Substitutions in a nanobody against a Pseudomonas monooxygenase

The target is an antibiotic biosynthesis monooxygenase from Pseudomonas.

Target sequence: MTIEQHLSCRARPGHEVATGTLLRRLAQVTRRAPGCLGCHLQAPSEATGAWRLTGLWISPEALWAASERPSPWLDELLREHCMTLRASTATLSRDARPAA

Starting nanobody binder, numbered sequentially rather than by an antibody scheme: QVQLQESGGGLVQAGGSLRLSCAASGNTSSINKMGWYRQAPGKEREFVAGIIDGFPVYADSVKGRFTISRDNAKNTVYLQMNSLKPEDTAVYYCAAGEAFLPAGYWGQGTQVTVSS

Modelled complex:
Amino acid sequence: MTIEQHLSCRARPGHEVATGTLLRRLAQVTRRAPGCLGCHLQAPSEATGAWRLTGLWISPEALWAASERPSPWLDELLREHCMTLRASTATLSRDARPAA
Amino acid sequence: QVQLQESGGGLVQAGGSLRLSCAASGNTSSINKMGWYRQAPGKEREFVAGIIDGFPVYADSVKGRFTISRDNAKNTVYLQMNSLKPEDTAVYYCAAGEAFLPAGYWGQGTQVTVSS
């Protein structure tokens, strides 16, 4: 069961560069994790105001195992630089309604 | 800070059932995973079951016998344990964590004892 993981992070004022640096590192590490099928990072736009990280996983088990790995720099991100954080997960639809 | 309170442990005969509960309180807005670990005397703590944003994960030793679920309104996770075996005897700990981090919050544990 393929899982799409979403993370949205709004940086504290003045922390935009540090947040971006740590999120790019998170994306790189995530791409290498066992069971990760891909990981994409989108920078903030005027519409969103937040960084968005999307990860694809072969299974919920792979996602859980990855979340158990120690990541001190991720602790720094969440505690020091992130003003708001939202996380959600969804199964990927194979072919629900792709045609117009 | 997040505080976790387990309940539902006890003594049960082999083949029986128990339901554990873990209620989270405090600043829970960033908690996106909750789960259960267990530790038997003389053994290492081991993963039992967890749930990330509604997606359950199970250790192989409990698949088909245990079911994890979460009540988002109450920030409470439940572990339904069926077909219990003496080897399921352990202290069961609730754990909770934030996105992409190992579990940072732990309960005090609840004893589950399965007699043969």

The structures and binding effects here are computed estimates that only experiments could confirm.

Problem 1. The starting design is the first template, the best design so far. Its Ile51, in the CDR2 loop, only grazes target Trp64. Would I51F change how strongly it binds?

Solution. Yes, it is predicted to bind more strongly, and I51F enters the template. Phe51 also just grazes Trp64, but binder Lys33 gains a salt bridge to target Glu68, while binder Phe100 loses target Leu26. The larger hydrophobic side chain may help indirectly, by supporting the surrounding loops.

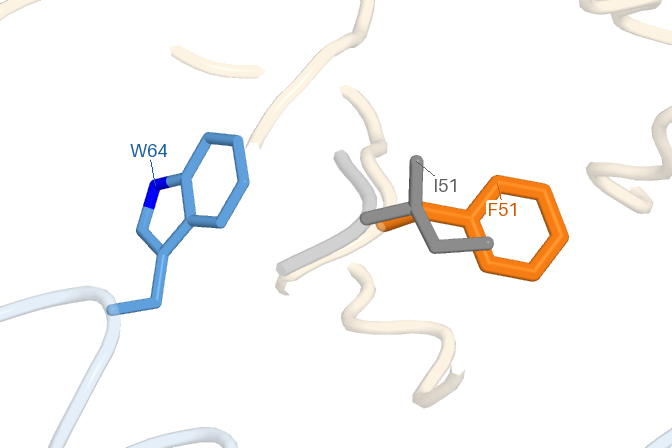
I51F beside target Trp64, with the old side chain gray, the new one orange and the target's residues blue. Each close-up shows one of several predicted models, with close polar atoms joined by dashes; the text counts only contacts that most of the models share.

Problem 2. Binder Ile52, in CDR2, packs against target Leu63 and Trp64. Would I52M make the binder better?

Solution. Probably not; it looks worse, and the template stands. Met52 keeps those partners and reaches target Thr89, but binder Lys33 loses its packing and backbone hydrogen bond with target Ser67, and binder Pro102 loses target Glu68. In this template, the longer side chain may unsettle neighboring contacts.

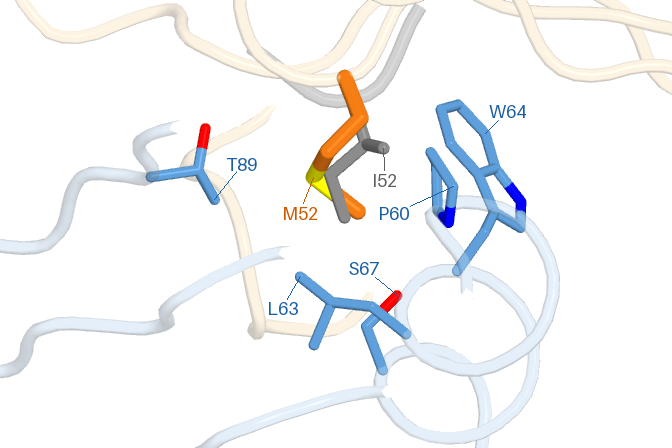
I52M with target Pro60, Leu63, Trp64, Ser67 and Thr89.

Problem 3. Binder Phe51 makes only slight contact with target Trp64. What is the effect of F51T on binding?

Solution. Negative, the prediction says, so Phe51 stays. Thr51 touches Trp64 just as lightly, but binder Lys33 loses its packing and backbone hydrogen bond with target Ser67. A small polar residue probably gives the loops less support.

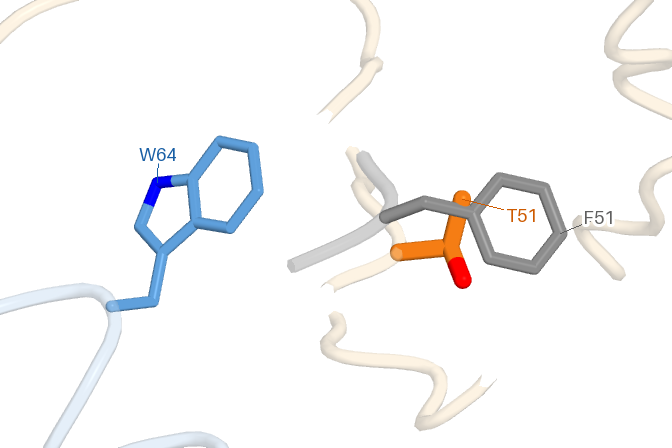
F51T next to target Trp64.

Problem 4. Binder Met34, in CDR1, scarcely touches target Trp64. Does the binder bind better with M34W?

Solution. No, predicted binding is worse, and Met34 is kept. Trp34 adds no real contact, and binder Pro102 comes away from target Glu68. This position usually faces a nanobody's core, where a bulky indole may be hard to accommodate.

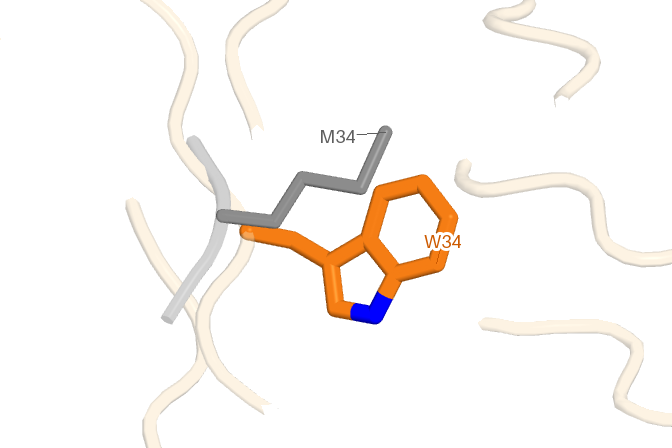
M34W, with no target residue close enough to be drawn.

Problem 5. Binder Phe51 brushes target Trp64, and binder Leu101, in CDR3, packs against target Leu74. Would F51I+L101Y give a stronger or weaker binder?

Solution. Neither; predicted binding is comparable, and the template is unchanged. Ile51 still brushes Trp64, while Tyr101 packs against target Leu74, Asp75 and Leu78 and hydrogen-bonds to Asp75. Binder Tyr37 and the backbone of binder Ala103 gain hydrogen bonds, but binder Asp53 loses its bond to the backbone of target Thr89. Gains and losses may cancel, though the substitutions cannot be judged separately here.

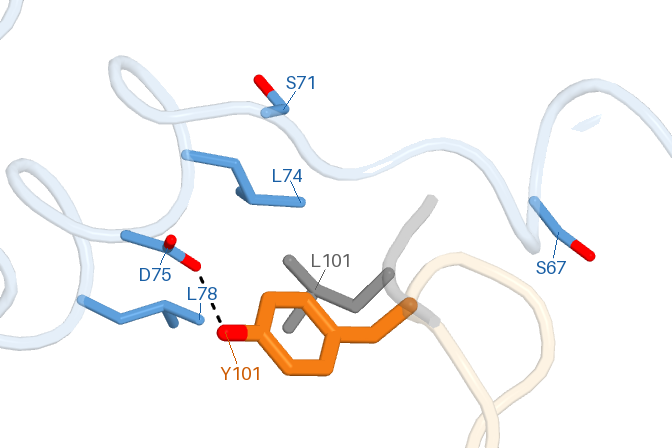
L101Y with target Ser67, Ser71, Leu74, Asp75 and Leu78.

Problem 6. Binder Val57, in CDR2, lies against Pro60, Glu61 and Trp64 on a target helix. Would V57L make any difference to binding?

Solution. Yes, predicted binding is far weaker, so Val57 remains. The complex can no longer be modelled with confidence, which leaves no new contacts to read. Valine probably fits this helix closely, with little room for leucine's extra length.

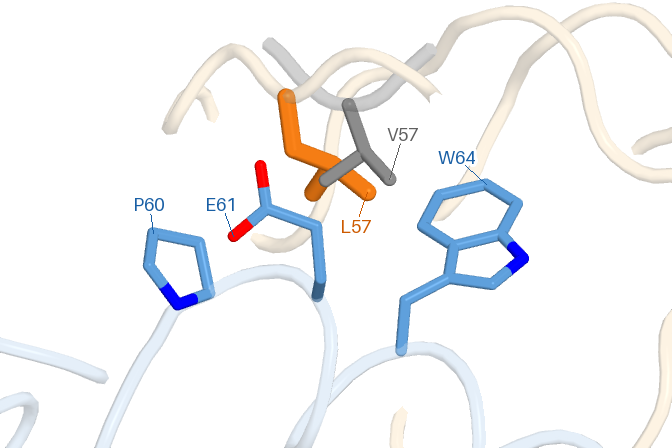
V57L with target Pro60, Glu61 and Trp64.

Problem 7. Binder Gly50 and Phe51, in CDR2, each lightly touch target Trp64. Would G50I+F51M improve the binder?

Solution. Probably not; it looks far worse, and neither substitution is kept. No reliable binding arrangement emerges. A branched side chain in place of glycine could crowd Trp64, but the loss of Phe51 may also contribute.

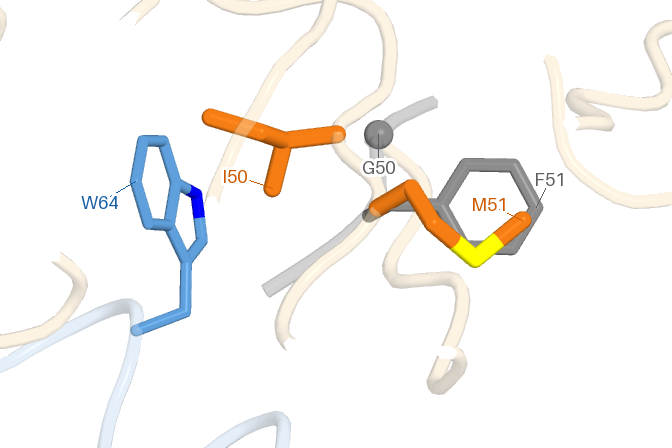
G50I+F51M beside target Trp64.

Problem 8. Binder Asn32, in CDR1, grazes target Ala87. Binder Asp53, in CDR2, packs against target Thr89 and hydrogen-bonds to its side chain and backbone. What is the effect of N32M+D53H?

Solution. Negative in the prediction, so the template stands. Met32 only skims target Ala87 and Ser88, and His53 packs against Ser88 and Thr89 without hydrogen bonding. Losing aspartate's bonds to this strand is a plausible cost, although neither substitution is tested alone.

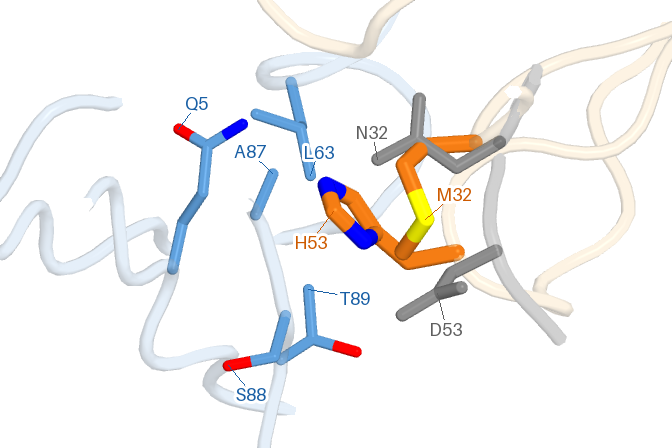
N32M+D53H with target Gln5, Leu63, Ala87, Ser88 and Thr89.

Problem 9. Binder Gly50 has no side chain and only just meets target Trp64. Does the binder bind better with G50R?

Solution. No, it is predicted to bind far worse, and Gly50 stays. The binder has no dependable placement on the target. This time position 50 changes alone, and the result, like that of the pair containing isoleucine, suggests that Trp64 needs the space glycine leaves open.

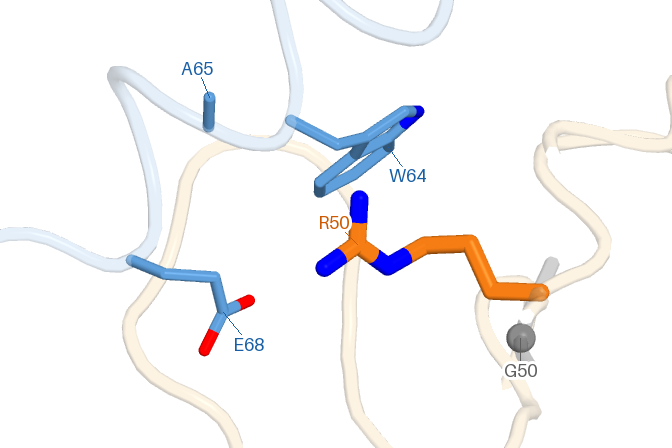
G50R with target Trp64, Ala65 and Glu68.

Problem 10. Binder Tyr58, in CDR2, has no consistent contact with the target. Would Y58L make a stronger or weaker binder?

Solution. Neither; the prediction is much as before, and Tyr58 is retained. Leu58 grazes target Glu61, which gains a salt bridge with binder Lys63, while binder Lys33 and Asp53 lose hydrogen bonds to the target backbone. Position 58 seems peripheral, and these shifts may balance out.

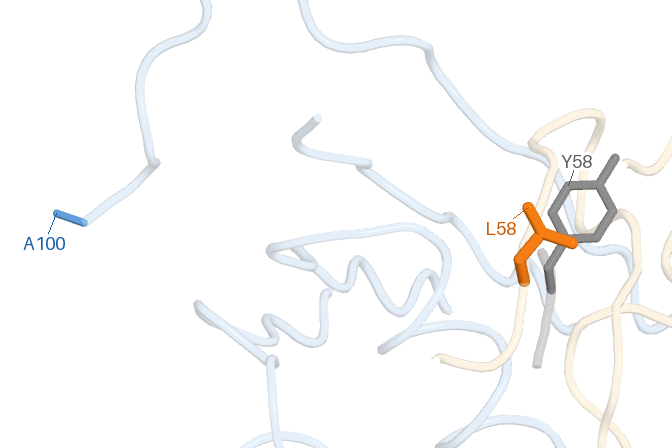
Y58L with target Ala100.

Problem 11. Binder Phe55, in CDR2, rests on target Met1, Ile3, Pro60 and Thr91. Would F55R alter binding?

Solution. Yes, binding is predicted to be far weaker, so Phe55 stays. Arg55 barely reaches the same residues, and binder Asp53 loses its hydrogen bonds to target Thr89. A flexible, charged chain probably covers this largely nonpolar patch less well than a flat ring.

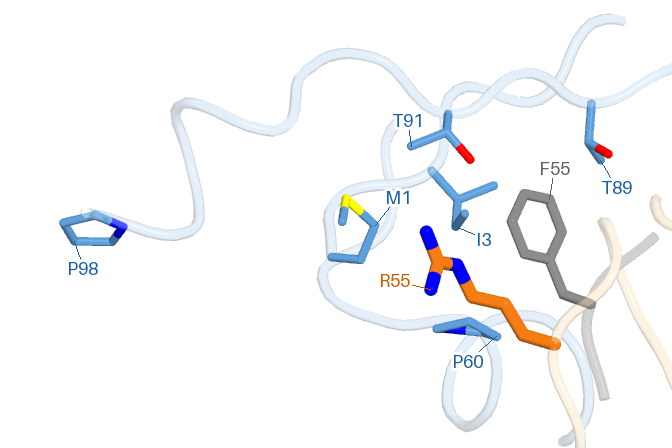
F55R with target Met1, Ile3, Pro60, Thr89, Thr91 and Pro98.

Problem 12. Binder Asn32 makes only glancing contact with target Ala87, on a strand. Would N32F make the binder better?

Solution. Probably, yes; it looks far better, and N32F joins I51F in the template. Phe32 packs against target Ala87 and Ser88, though binder Lys33 loses its packing on target Ser67. A broad, rigid ring likely covers strand surface that asparagine, and methionine in its paired trial, only skimmed.

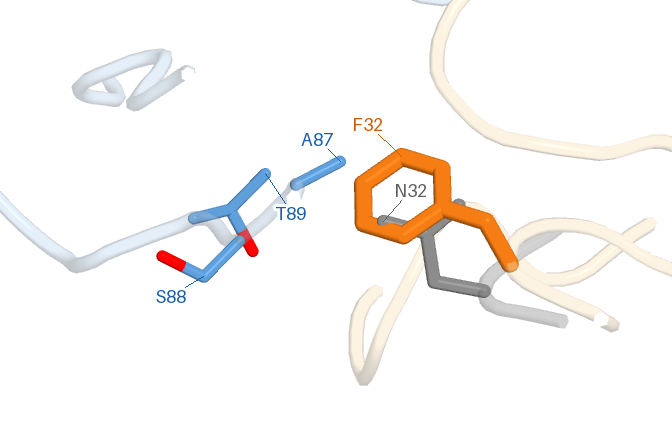
N32F with target Ala87, Ser88 and Thr89.

Problem 13. Binder Leu101 now packs against target Ser71, Leu74 and Asp75. What does L101Y alone do to binding?

Solution. The predicted effect is negative, and Leu101 stays. Tyr101 contacts target Leu74 and Leu78 but loses Ser71 and Asp75, while binder Glu98 loses Leu78. The hydrogen bond to Asp75 from trial 5 is absent, so tyrosine's fit probably depends on the rest of the design.

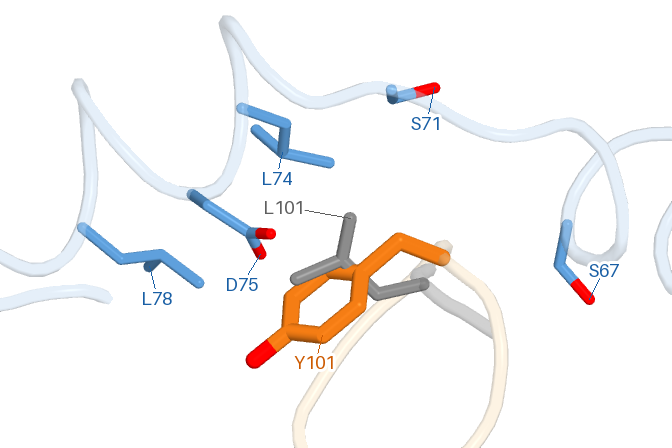
L101Y among target Ser67, Ser71, Leu74, Asp75 and Leu78.

Problem 14. Binder Phe55 now covers target Met1, Ile3, Pro60, Thr89 and Thr91. Does the binder bind better with F55H?

Solution. No, predicted binding is about the same, and the template keeps Phe55. His55 gives up Met1 and Thr91, but holds on to Ile3 and Pro60 and hydrogen-bonds to Thr89. Unlike arginine, it preserves an aromatic ring, and its polar bond may make up for the smaller surface.

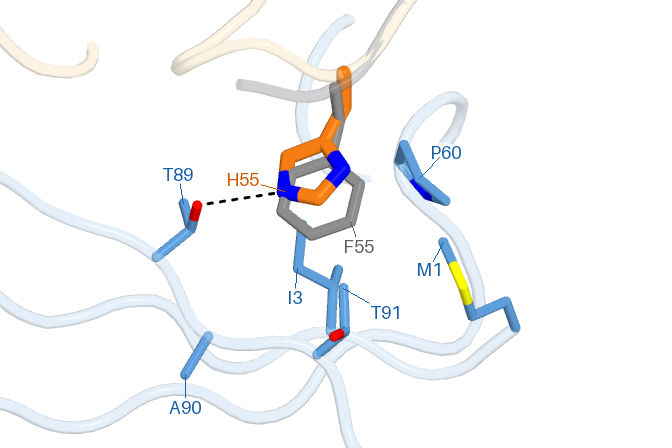
F55H with target Met1, Ile3, Pro60, Thr89, Ala90 and Thr91.

Problem 15. Binder Ile52 packs against target Leu63 and Trp64, while binder Pro56, in the same loop, has no lasting target contact. Would I52M+P56T give a stronger or weaker binder?

Solution. Stronger, by prediction, and both substitutions enter the template. Met52 keeps the same partners, Thr56 stays clear of the target, and binder Asp53 gains packing against target Ser88. Removing proline might let the loop accommodate methionine. However, Phe32 has also arrived since I52M was tried alone, so neither substitution can take the credit.

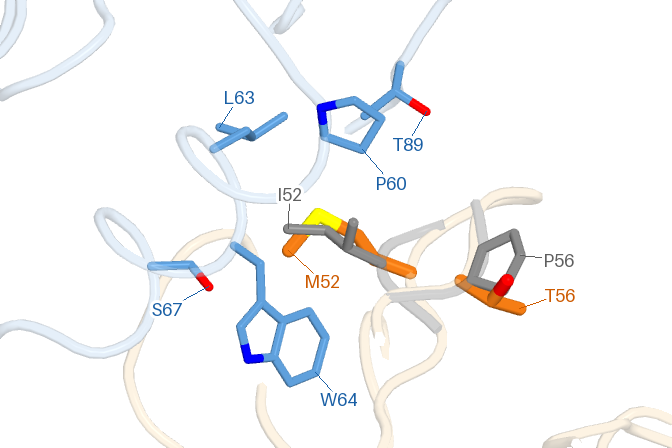
I52M+P56T with target Pro60, Leu63, Trp64, Ser67 and Thr89.

Problem 16. Binder Gly54, in CDR2, makes no steady target contact. Binder Phe100, in CDR3, nestles among target Gln5, Leu7, Leu63, Ala87 and Thr89. Would G54R+F100G change binding?

Solution. Yes, predicted binding is far weaker, and the template stands. Arg54 only grazes target Thr89 and Ala90, and Gly100 scarcely touches target Gln5, Ser67 and Leu74. Binder Glu98 and Leu101 lose packing too. Emptying the phenylalanine's pocket is a likely cause, but replacing the flexible Gly54 could also matter.

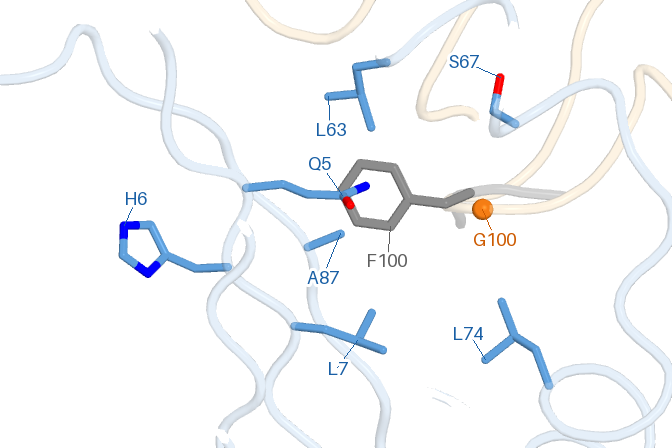
F100G with target Gln5, His6, Leu7, Leu63, Ser67, Leu74 and Ala87.

Problem 17. Binder Met52 sits against target Leu63 and Trp64. Would M52Y improve the binder?

Solution. Probably not; it looks far worse, so Met52 remains. Tyr52 keeps those contacts, adds target Ser67 and Thr89, and hydrogen-bonds to target Gln5. Despite further gains elsewhere, binder Phe100 loses target Leu63, binder Asp53 loses target Ser88, and binder Glu98 loses its packing on target Leu78. The rigid ring may crowd out better packing by its neighbors.

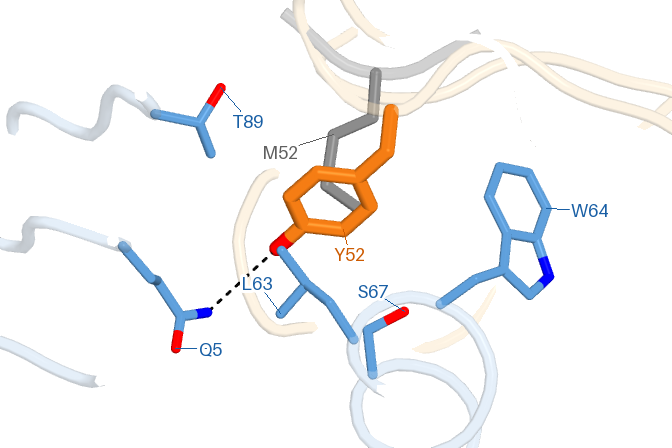
M52Y with target Gln5, Leu63, Trp64, Ser67 and Thr89.

Problem 18. Binder Ala99, in CDR3, lightly touches target Leu74, Leu85 and Ala87. What is the effect of A99G?

Solution. Negative, as predicted, and Ala99 is kept. Gly99 retains only a faint contact with Ala87. The methyl group probably fills a small hydrophobic gap, and glycine may also loosen the loop that carries Phe100.

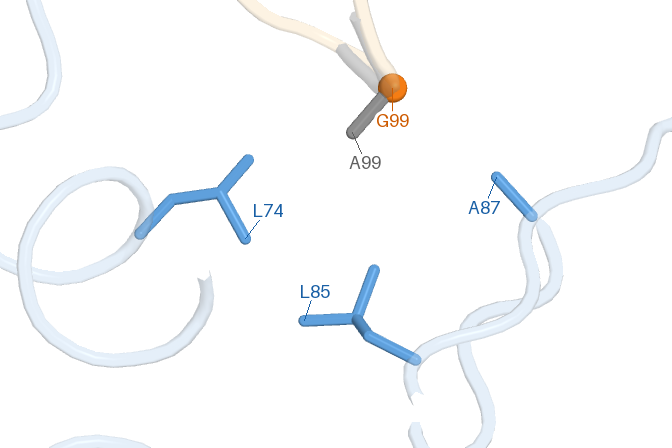
A99G with target Leu74, Leu85 and Ala87.

The best design overall is the template from trial 15, carrying N32F+I51F+I52M+P56T. It has a confidently modelled interface and is predicted to bind far better than the starting design.

Final sequence: QVQLQESGGGLVQAGGSLRLSCAASGNTSSIFKMGWYRQAPGKEREFVAGFMDGFTVYADSVKGRFTISRDNAKNTVYLQMNSLKPEDTAVYYCAAGEAFLPAGYWGQGTQVTVSS

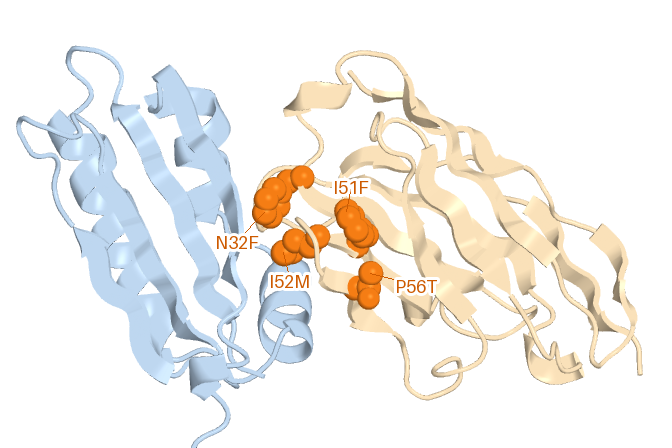
The whole final complex, with the target pale blue, the binder pale orange and the side chains that differ from the start as orange spheres.

The predictions favor close, mostly hydrophobic packing around the target helix bearing Leu63 and Trp64. Binder Phe47, Met52 and Val57 pack there, with Gly50 apparently leaving room. Position 52 suits isoleucine or methionine depending on context, with methionine favored alongside Phe32 and Thr56. Phenylalanine is preferred at binder position 51, probably for loop support.

Along the target's strands, the predictions favor rings: binder Phe32 on target Ala87 and Ser88, phenylalanine or histidine at binder position 55 by target Ile3 and Pro60, and binder Phe100 in the pocket by target Gln5, Leu7 and Leu63. Binder Ala99 and Leu101 supply smaller nonpolar side chains near target Leu74.

Polar contacts complete the modelled interface, though their individual worth is not isolated. Binder Asp53 hydrogen-bonds to target Thr89, binder Lys33 and Tyr37 engage target Glu68, Lys33 also bonds to target Ser67, and binder Glu98 forms a salt bridge with target Arg79.

In the binder, the predictions argue against added bulk at positions 34, 50 and 57, tyrosine at 52, arginine at 55, and shrinking the side chains at 51 or 99. Stripping Phe100 and putting tyrosine at 101 also look risky. They favor covering open target surface while leaving the neighboring packing and hydrogen bonds in place.